# Reading a nanobody interface with a RelE/StbE toxin

How can a binder cover a surface where greasy side chains sit among charged ones? Burying hydrocarbon is favorable, but stripping water from a charge is costly unless a partner replaces it. That was the problem posed by the helices and neighboring strand of this target, a RelE/StbE family mRNA interferase toxin from a type II toxin-antitoxin system of Nostocales.

Target sequence: MNKYKIEFSNAASKQLKKLPIKVRTRIQTKIDELADNPRPNGVVKLEDSDNGYRIRVGSYRVLYDIFDDVLLINVVRVGHHKEVYRDE

Starting nanobody, 118 residues: EVQLVESGGGLVQPGRSLTLSCAASGFISDSTLVGWYRQAPGKQRELVAAIQNGETLYADSVKGRFTISRDNAKNSIYLQMNSLRPEDTALYYCARDNIGSRTSAYVWGQGTQVTVSS

Here is the predicted structure of the unmutated complex.
Amino acid sequence: MNKYKIEFSNAASKQLKKLPIKVRTRIQTKIDELADNPRPNGVVKLEDSDNGYRIRVGSYRVLYDIFDDVLLINVVRVGHHKEVYRDE
Amino acid sequence: EVQLVESGGGLVQPGRSLTLSCAASGFISDSTLVGWYRQAPGKQRELVAAIQNGETLYADSVKGRFTISRDNAKNSIYLQMNSLRPEDTALYYCARDNIGSRTSAYVWGQGTQVTVSS
């Protein structure tokens, strides 16, 4: 019913396309699930952002913004937990 | 606009085989991530098989029984399903990568029903 649309930043798109098939399919599945549940169990709200959130998928992190008023999720970055930062 | 149309579903007895086909309206290549997912009533959609650059991935429940393949010249993706079981009953969806778009991570077809029953 309240399905969010999902956008990808240029950085997130490039990062996803570099991942091995097993990791990529798992992450993309989790991202699609955000459309139905934008704040799943285990989500972390980012302190330095009004709309920023992070989820974990194995050793990888997905950083995204939620805009509830327009039902939009913007995937900002995807990467290994040691290398992912919002403002890179 | 990219569209995916699945076909080949049906009602079959346990132990039989089916081949699912997915016709894509847009270009696909070896580098395009494509796959098959399924959703049984009351369950979440789950990955069945995926292929990219010749590398394949299968759900544990279908390994050894299902084979994903692609024919880039025909813009088509296939799922050979052997030794079908009642638990394989589901709506099967073809999916391709949609990361460059602003709508979702995948483009999905409408699905084709596979029912495995005595």

All structures and binding outcomes here were computed, not measured. Numbering is sequential along each chain rather than by an antibody scheme. Each variant was built from, and compared with, the best design up to that point, called the reference.

## 1. A50R

With A50R in place, predicted binding fell sharply. In the binder's CDR2, A50 had rested against target I21, whereas the arginine variant could not be placed reliably on the target. A long, charged side chain probably did not fit where a methyl group had met a hydrophobic surface. The starting design remained the reference.

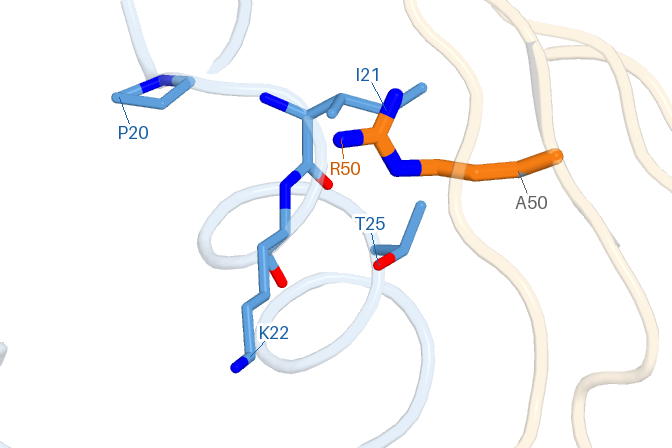
A50R laid onto the earlier pose, with the old side chain gray, the new one orange, and target P20, I21, K22 and T25 blue. Throughout, dashed lines are the polar contacts of just the one model drawn; the text goes by what most predictions agree on, which may be fewer bonds.

## 2. G100E+S104D+Y106F

For predicted binding to the target, G100E+S104D+Y106F was highly beneficial, and it became the reference. All three swaps lay in CDR3. G100 had made no lasting contact, while E100 lay against target K17 and formed a salt bridge with it. S104 had only grazed the target, while D104 made a backbone hydrogen bond to target I6. F106 kept the tyrosine's contact with target Q28. The new charge pair was a plausible source of the gain, but this variant alone could not apportion credit.

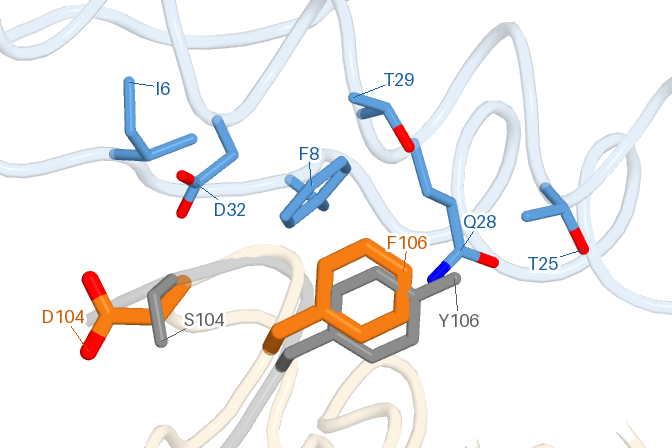
Y106F and S104D beside target I6, F8, Q28, T29 and D32.

## 3. D104S

D104S was a gain for modelled binding and was carried forward. The restored serine kept the backbone hydrogen bond to target I6, so that bond did not require aspartate. Target D32 lay nearby, and removing a negative charge may have relieved repulsion. Elsewhere, binder D97 gained a hydrogen bond to target Q28. A winning combination had therefore concealed an unfavorable swap.

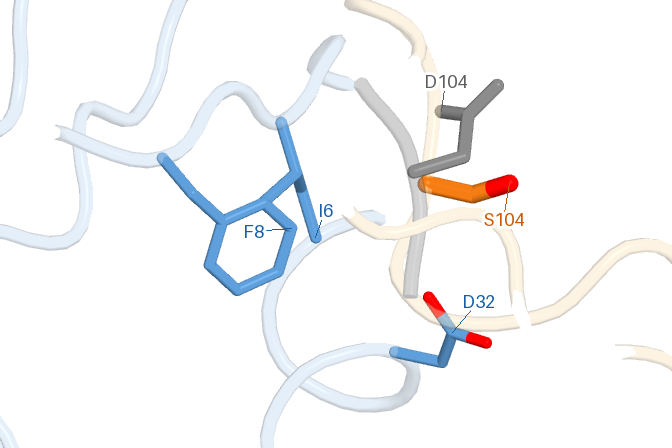
D104S near target I6, F8 and D32.

## 4. Q52A+I99L

In this binder, Q52A+I99L boosted predicted binding, and both swaps joined the reference. Position 52 in CDR2 only brushed target I21 and R24, before and after. In CDR3, I99 had touched target F8, S13, L16, K17 and Q28. L99 still nestled against F8, L16 and K17, and its backbone now hydrogen-bonded to S13.

New hydrogen bonds also linked binder S31 to target R24 and binder N53 to the backbone of target K17. Leucine branches farther from the backbone than isoleucine and may have let the loop settle better, although neither swap was tested alone.

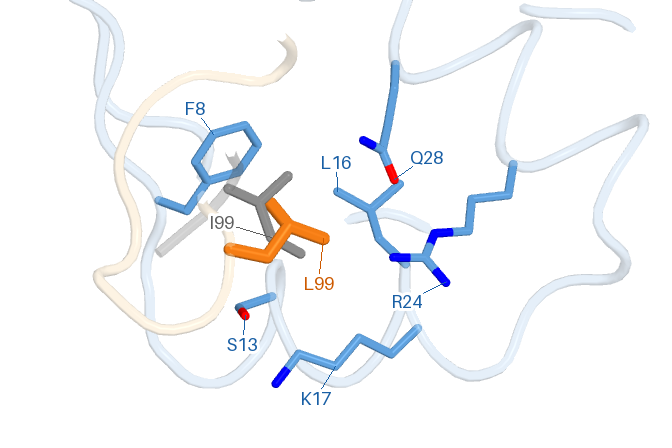
I99L among target F8, S13, L16, K17, R24 and Q28.

## 5. L33T+E55L

With L33T+E55L in place, computed binding dropped steeply. L33 in CDR1 had lain across target I21, R24, T25 and Q28, while E55 in CDR2 had touched target I21 and hydrogen-bonded to its backbone. No trustworthy bound arrangement emerged for the variant. Threonine offers less hydrophobic surface, and a leucine side chain cannot form hydrogen bonds, so either swap could have been responsible.

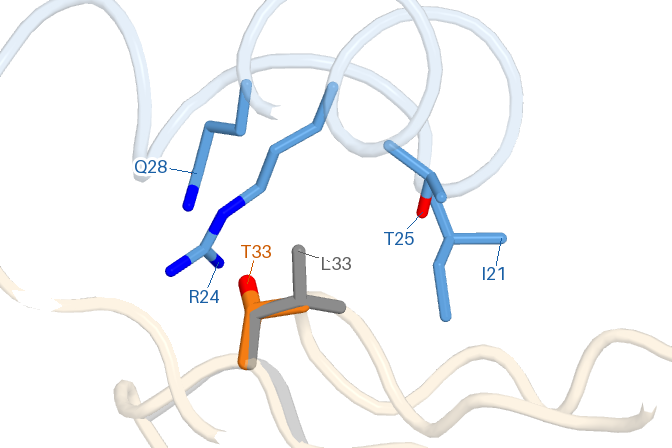
L33T laid onto the earlier pose, with target I21, R24, T25 and Q28.

## 6. T32N

For binding to the target, T32N was predicted to be harmful. Both residues at this CDR1 position only skimmed target R24, so the direct contacts did not explain the result. Binder A105, however, lost its packing and backbone hydrogen bond with target Q28, suggesting an indirect effect on how the loops sat.

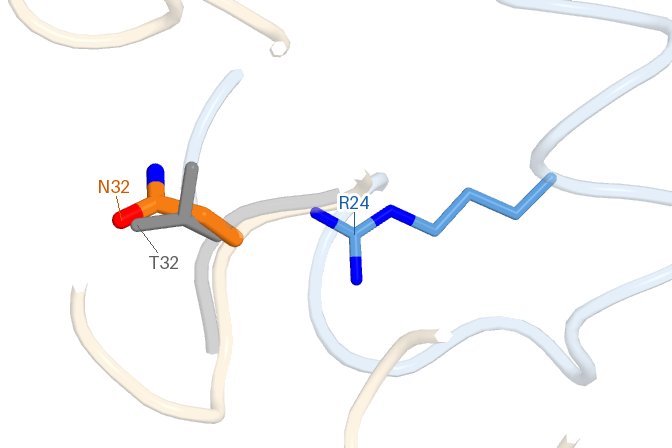
T32N beside target R24.

## 7. T32Q+F106A

T32Q+F106A was a loss for expected binding. Position 32 stayed at the fringe of target R24. The ring of binder F106 had covered target Q28, T29 and D32, whereas alanine scarcely reached D32, and the hydrogen bond from framework Y37 to target T29 disappeared. Removing the ring was a likely cause, though the glutamine may have contributed.

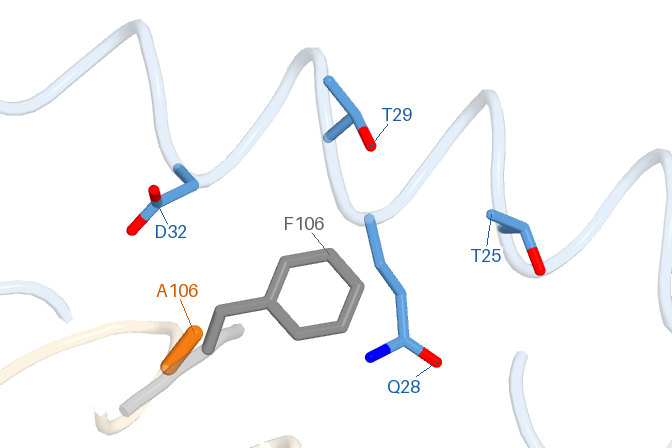
F106A facing target T25, Q28, T29 and D32.

## 8. L99F

In this binder, L99F reduced modelled binding. Phenylalanine kept leucine's contacts with target F8, L16 and K17 and also pressed against S13 and Q28. Yet the backbone hydrogen bond to target S13 vanished, as did the salt bridge from binder E100 to target K17 and hydrogen bonds made by binder Y37 and D97. The bulkier ring seemed to win its extra contact by displacing polar partners.

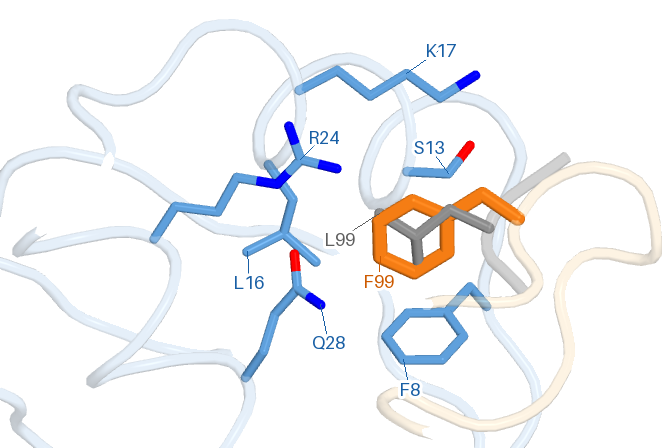
L99F among target F8, S13, L16, K17 and Q28.

## 9. R102K

With R102K in place, predicted binding stayed about level, and the reference kept arginine. Both CDR3 residues paired backbone to backbone with target F8 and lay against target F8 and N10. Lysine gave up a side-chain hydrogen bond to the F8 backbone and made one to N10. Either long, flexible, positive side chain appeared to suit this strand edge.

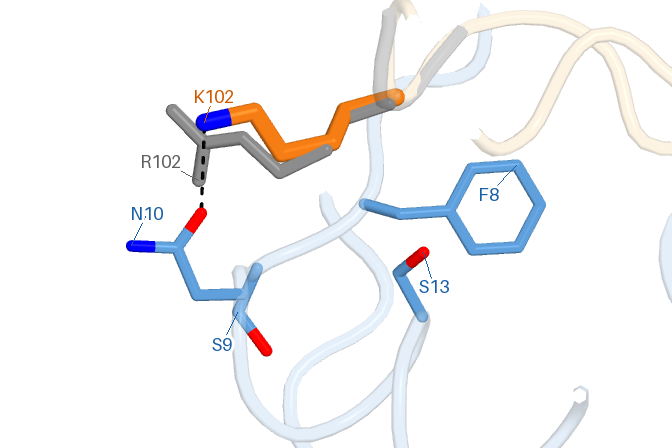
R102K alongside target F8, S9, N10 and S13.

## 10. T103V+S104W

For computed binding, T103V+S104W was very harmful. Binder position 103 remained marginal to the interface. W104 kept the backbone bond to target I6 and added contact with target D32, but binder A105 lost its packing against target Q28, and binder F106 against target T29. Tryptophan may have wedged this part of CDR3 away from the helix, though losing the threonine hydroxyl could also have mattered.

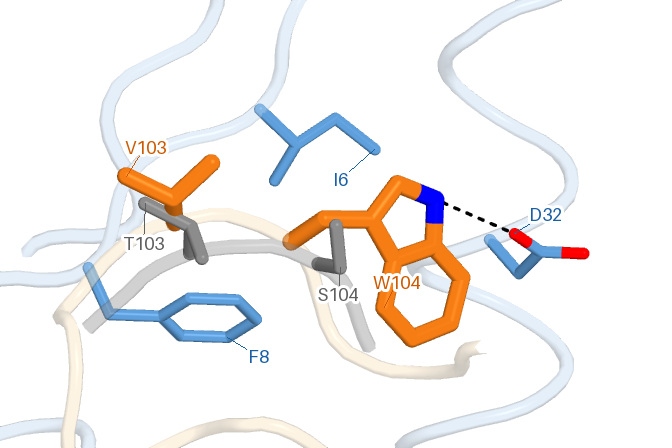
S104W and T103V near target I6, F8 and D32.

## 11. R102Y

R102Y was a large loss for predicted binding. Tyrosine leaned on target E7 and made none of arginine's hydrogen bonds to target F8. The backbone bond between binder S104 and target I6 also went. Since lysine had preserved the pairing with F8, the rigid aromatic ring probably pulled the loop out of alignment with the strand. Even backbone bonds can depend on the side chain.

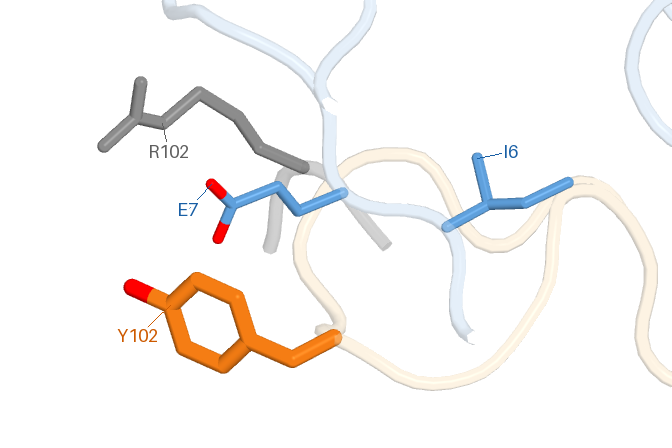
R102Y near target I6 and E7, with the old binder laid onto the new pose.

## 12. L57F+F106H

In this binder, L57F+F106H weakened expected binding. In CDR2, F57 touched target I21 and K22 as leucine had. H106 only grazed target Q28 and D32, and framework Y37 and W108 lost their hydrogen bonds to target T29 and D32, respectively. The smaller, more polar ring likely covered the helix less well, but its effect was not separated from that of L57F.

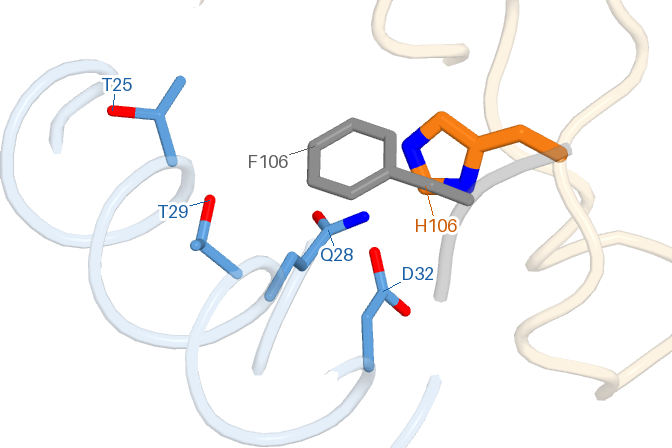
F106H facing target T25, Q28, T29 and D32.

## 13. E100Q

With E100Q in place, modelled binding fell a long way. Glutamine has nearly the shape of glutamate but no charge, and the salt bridge to target K17 gave way to no persistent contact. Binder R102 also lost its hydrogen bonds to target F8 and paired with target E7 instead. This single swap suggested that the negative charge both engaged K17 and helped position CDR3.

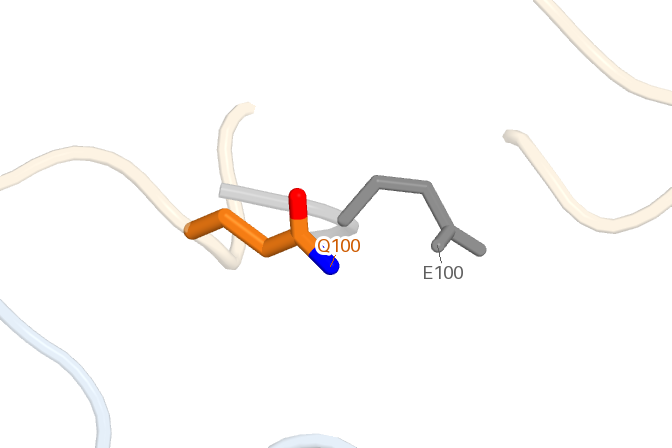
E100Q, with the old binder laid onto the new pose and no target residue close enough to draw.

## 14. A105V+F106R

For binding to the target, A105V+F106R was predicted to be detrimental. Binder A105 had fitted against target Q28, I31 and D32, with a backbone hydrogen bond to Q28, whereas valine hardly met D32. R106 formed a salt bridge with target D32 but gave up the phenylalanine's packing. The new charge pair apparently could not repay the lost fit, whichever swap cost more.

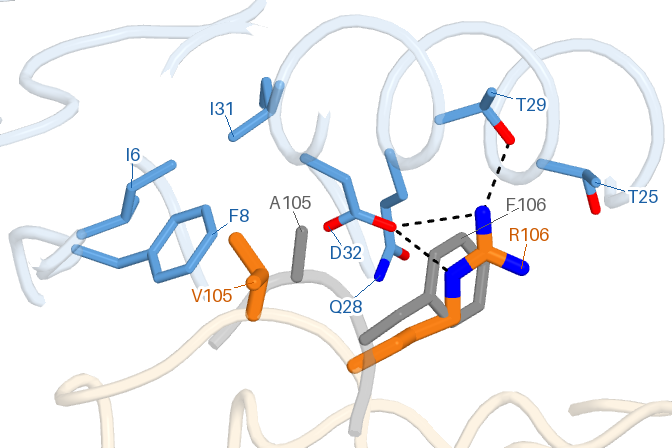
F106R and A105V near target Q28, T29, I31 and D32.

## 15. S31K+L57Q+D97G

S31K+L57Q+D97G was a severe loss for computed binding, and the variant had no dependable pose. In the reference, binder S31 had hydrogen-bonded through its backbone to target R24, and binder L57 had covered target I21 and K22. D97 in CDR3 had made a salt bridge with target R24 and a hydrogen bond to target Q28. Removing an acid while adding a lysine near R24 was plausibly unfavorable, as was a polar group beside I21, but the swaps could not be judged individually.

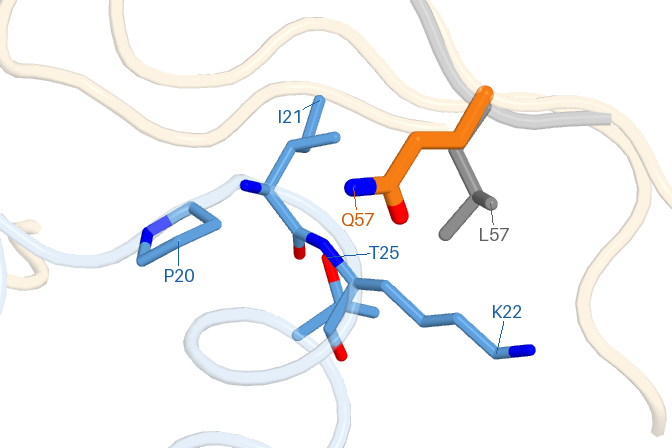
L57Q laid onto the earlier pose, with target P20, I21, K22 and T25.

## 16. L33V

In this binder, L33V greatly reduced predicted binding. Valine still touched target I21 and R24 but no longer reached T25 or Q28, and binder N53, E55 and D97 each lost a hydrogen bond to the target. Hydrophobicity alone seemed insufficient here, and leucine's reach probably helped seat the surrounding loops. The poor showing of the variant containing the similarly short T33 fitted that reading.

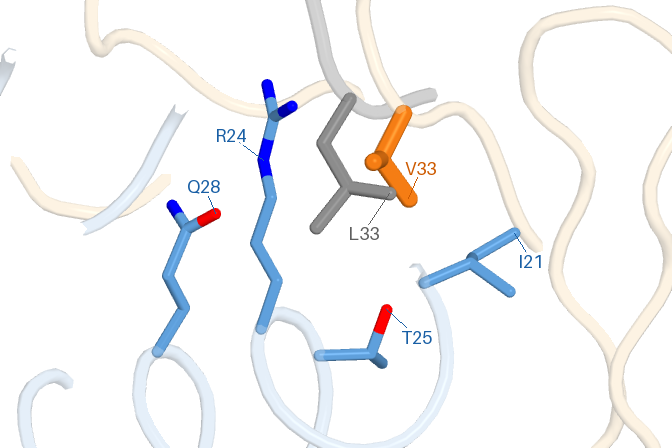
L33V against target I21, R24, T25 and Q28.

## What the predictions favored

The best design was variant 4, which carried Q52A+I99L+G100E+Y106F relative to the start. It was predicted to bind far better than the start, with a confidently modelled interface.

Final sequence: EVQLVESGGGLVQPGRSLTLSCAASGFISDSTLVGWYRQAPGKQRELVAAIANGETLYADSVKGRFTISRDNAKNSIYLQMNSLRPEDTALYYCARDNLESRTSAFVWGQGTQVTVSS

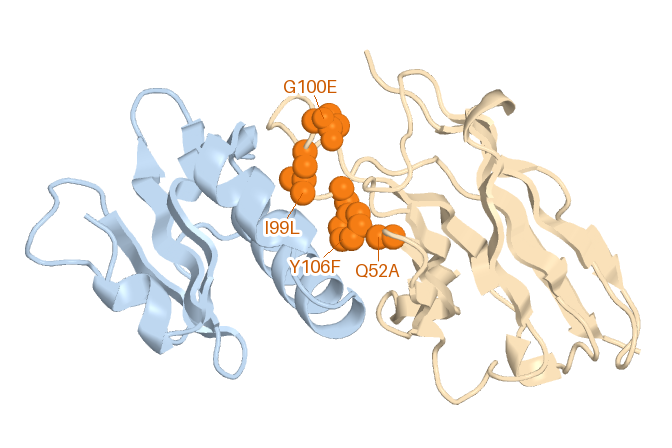
The final complex, with the target pale blue, the binder pale orange and the side chains that differ from the start as orange spheres.

The predictions favored hydrophobic side chains of closely matched size on the binder: leucine at 33 across target I21, R24, T25 and Q28, and leucine at 99 against target F8, L16 and K17. Combined swaps also pointed, less directly, to a small A105 and an aromatic F106 over the helix around target Q28 and D32.

Around that packing, they favored acids facing the target's positive charges, most clearly E100 opposite K17 and probably D97 opposite R24. Along the target strand, arginine or lysine at 102 and serine at 104 supported backbone pairing with F8 and I6.

The single swaps to avoid were arginine at 50, asparagine at 32, valine at 33, phenylalanine at 99, glutamine at 100, tyrosine at 102 and aspartate at 104, with tryptophan at 104 also suspect. In these models, extra contact or a new salt bridge did not pay when it came at the expense of neighboring interactions.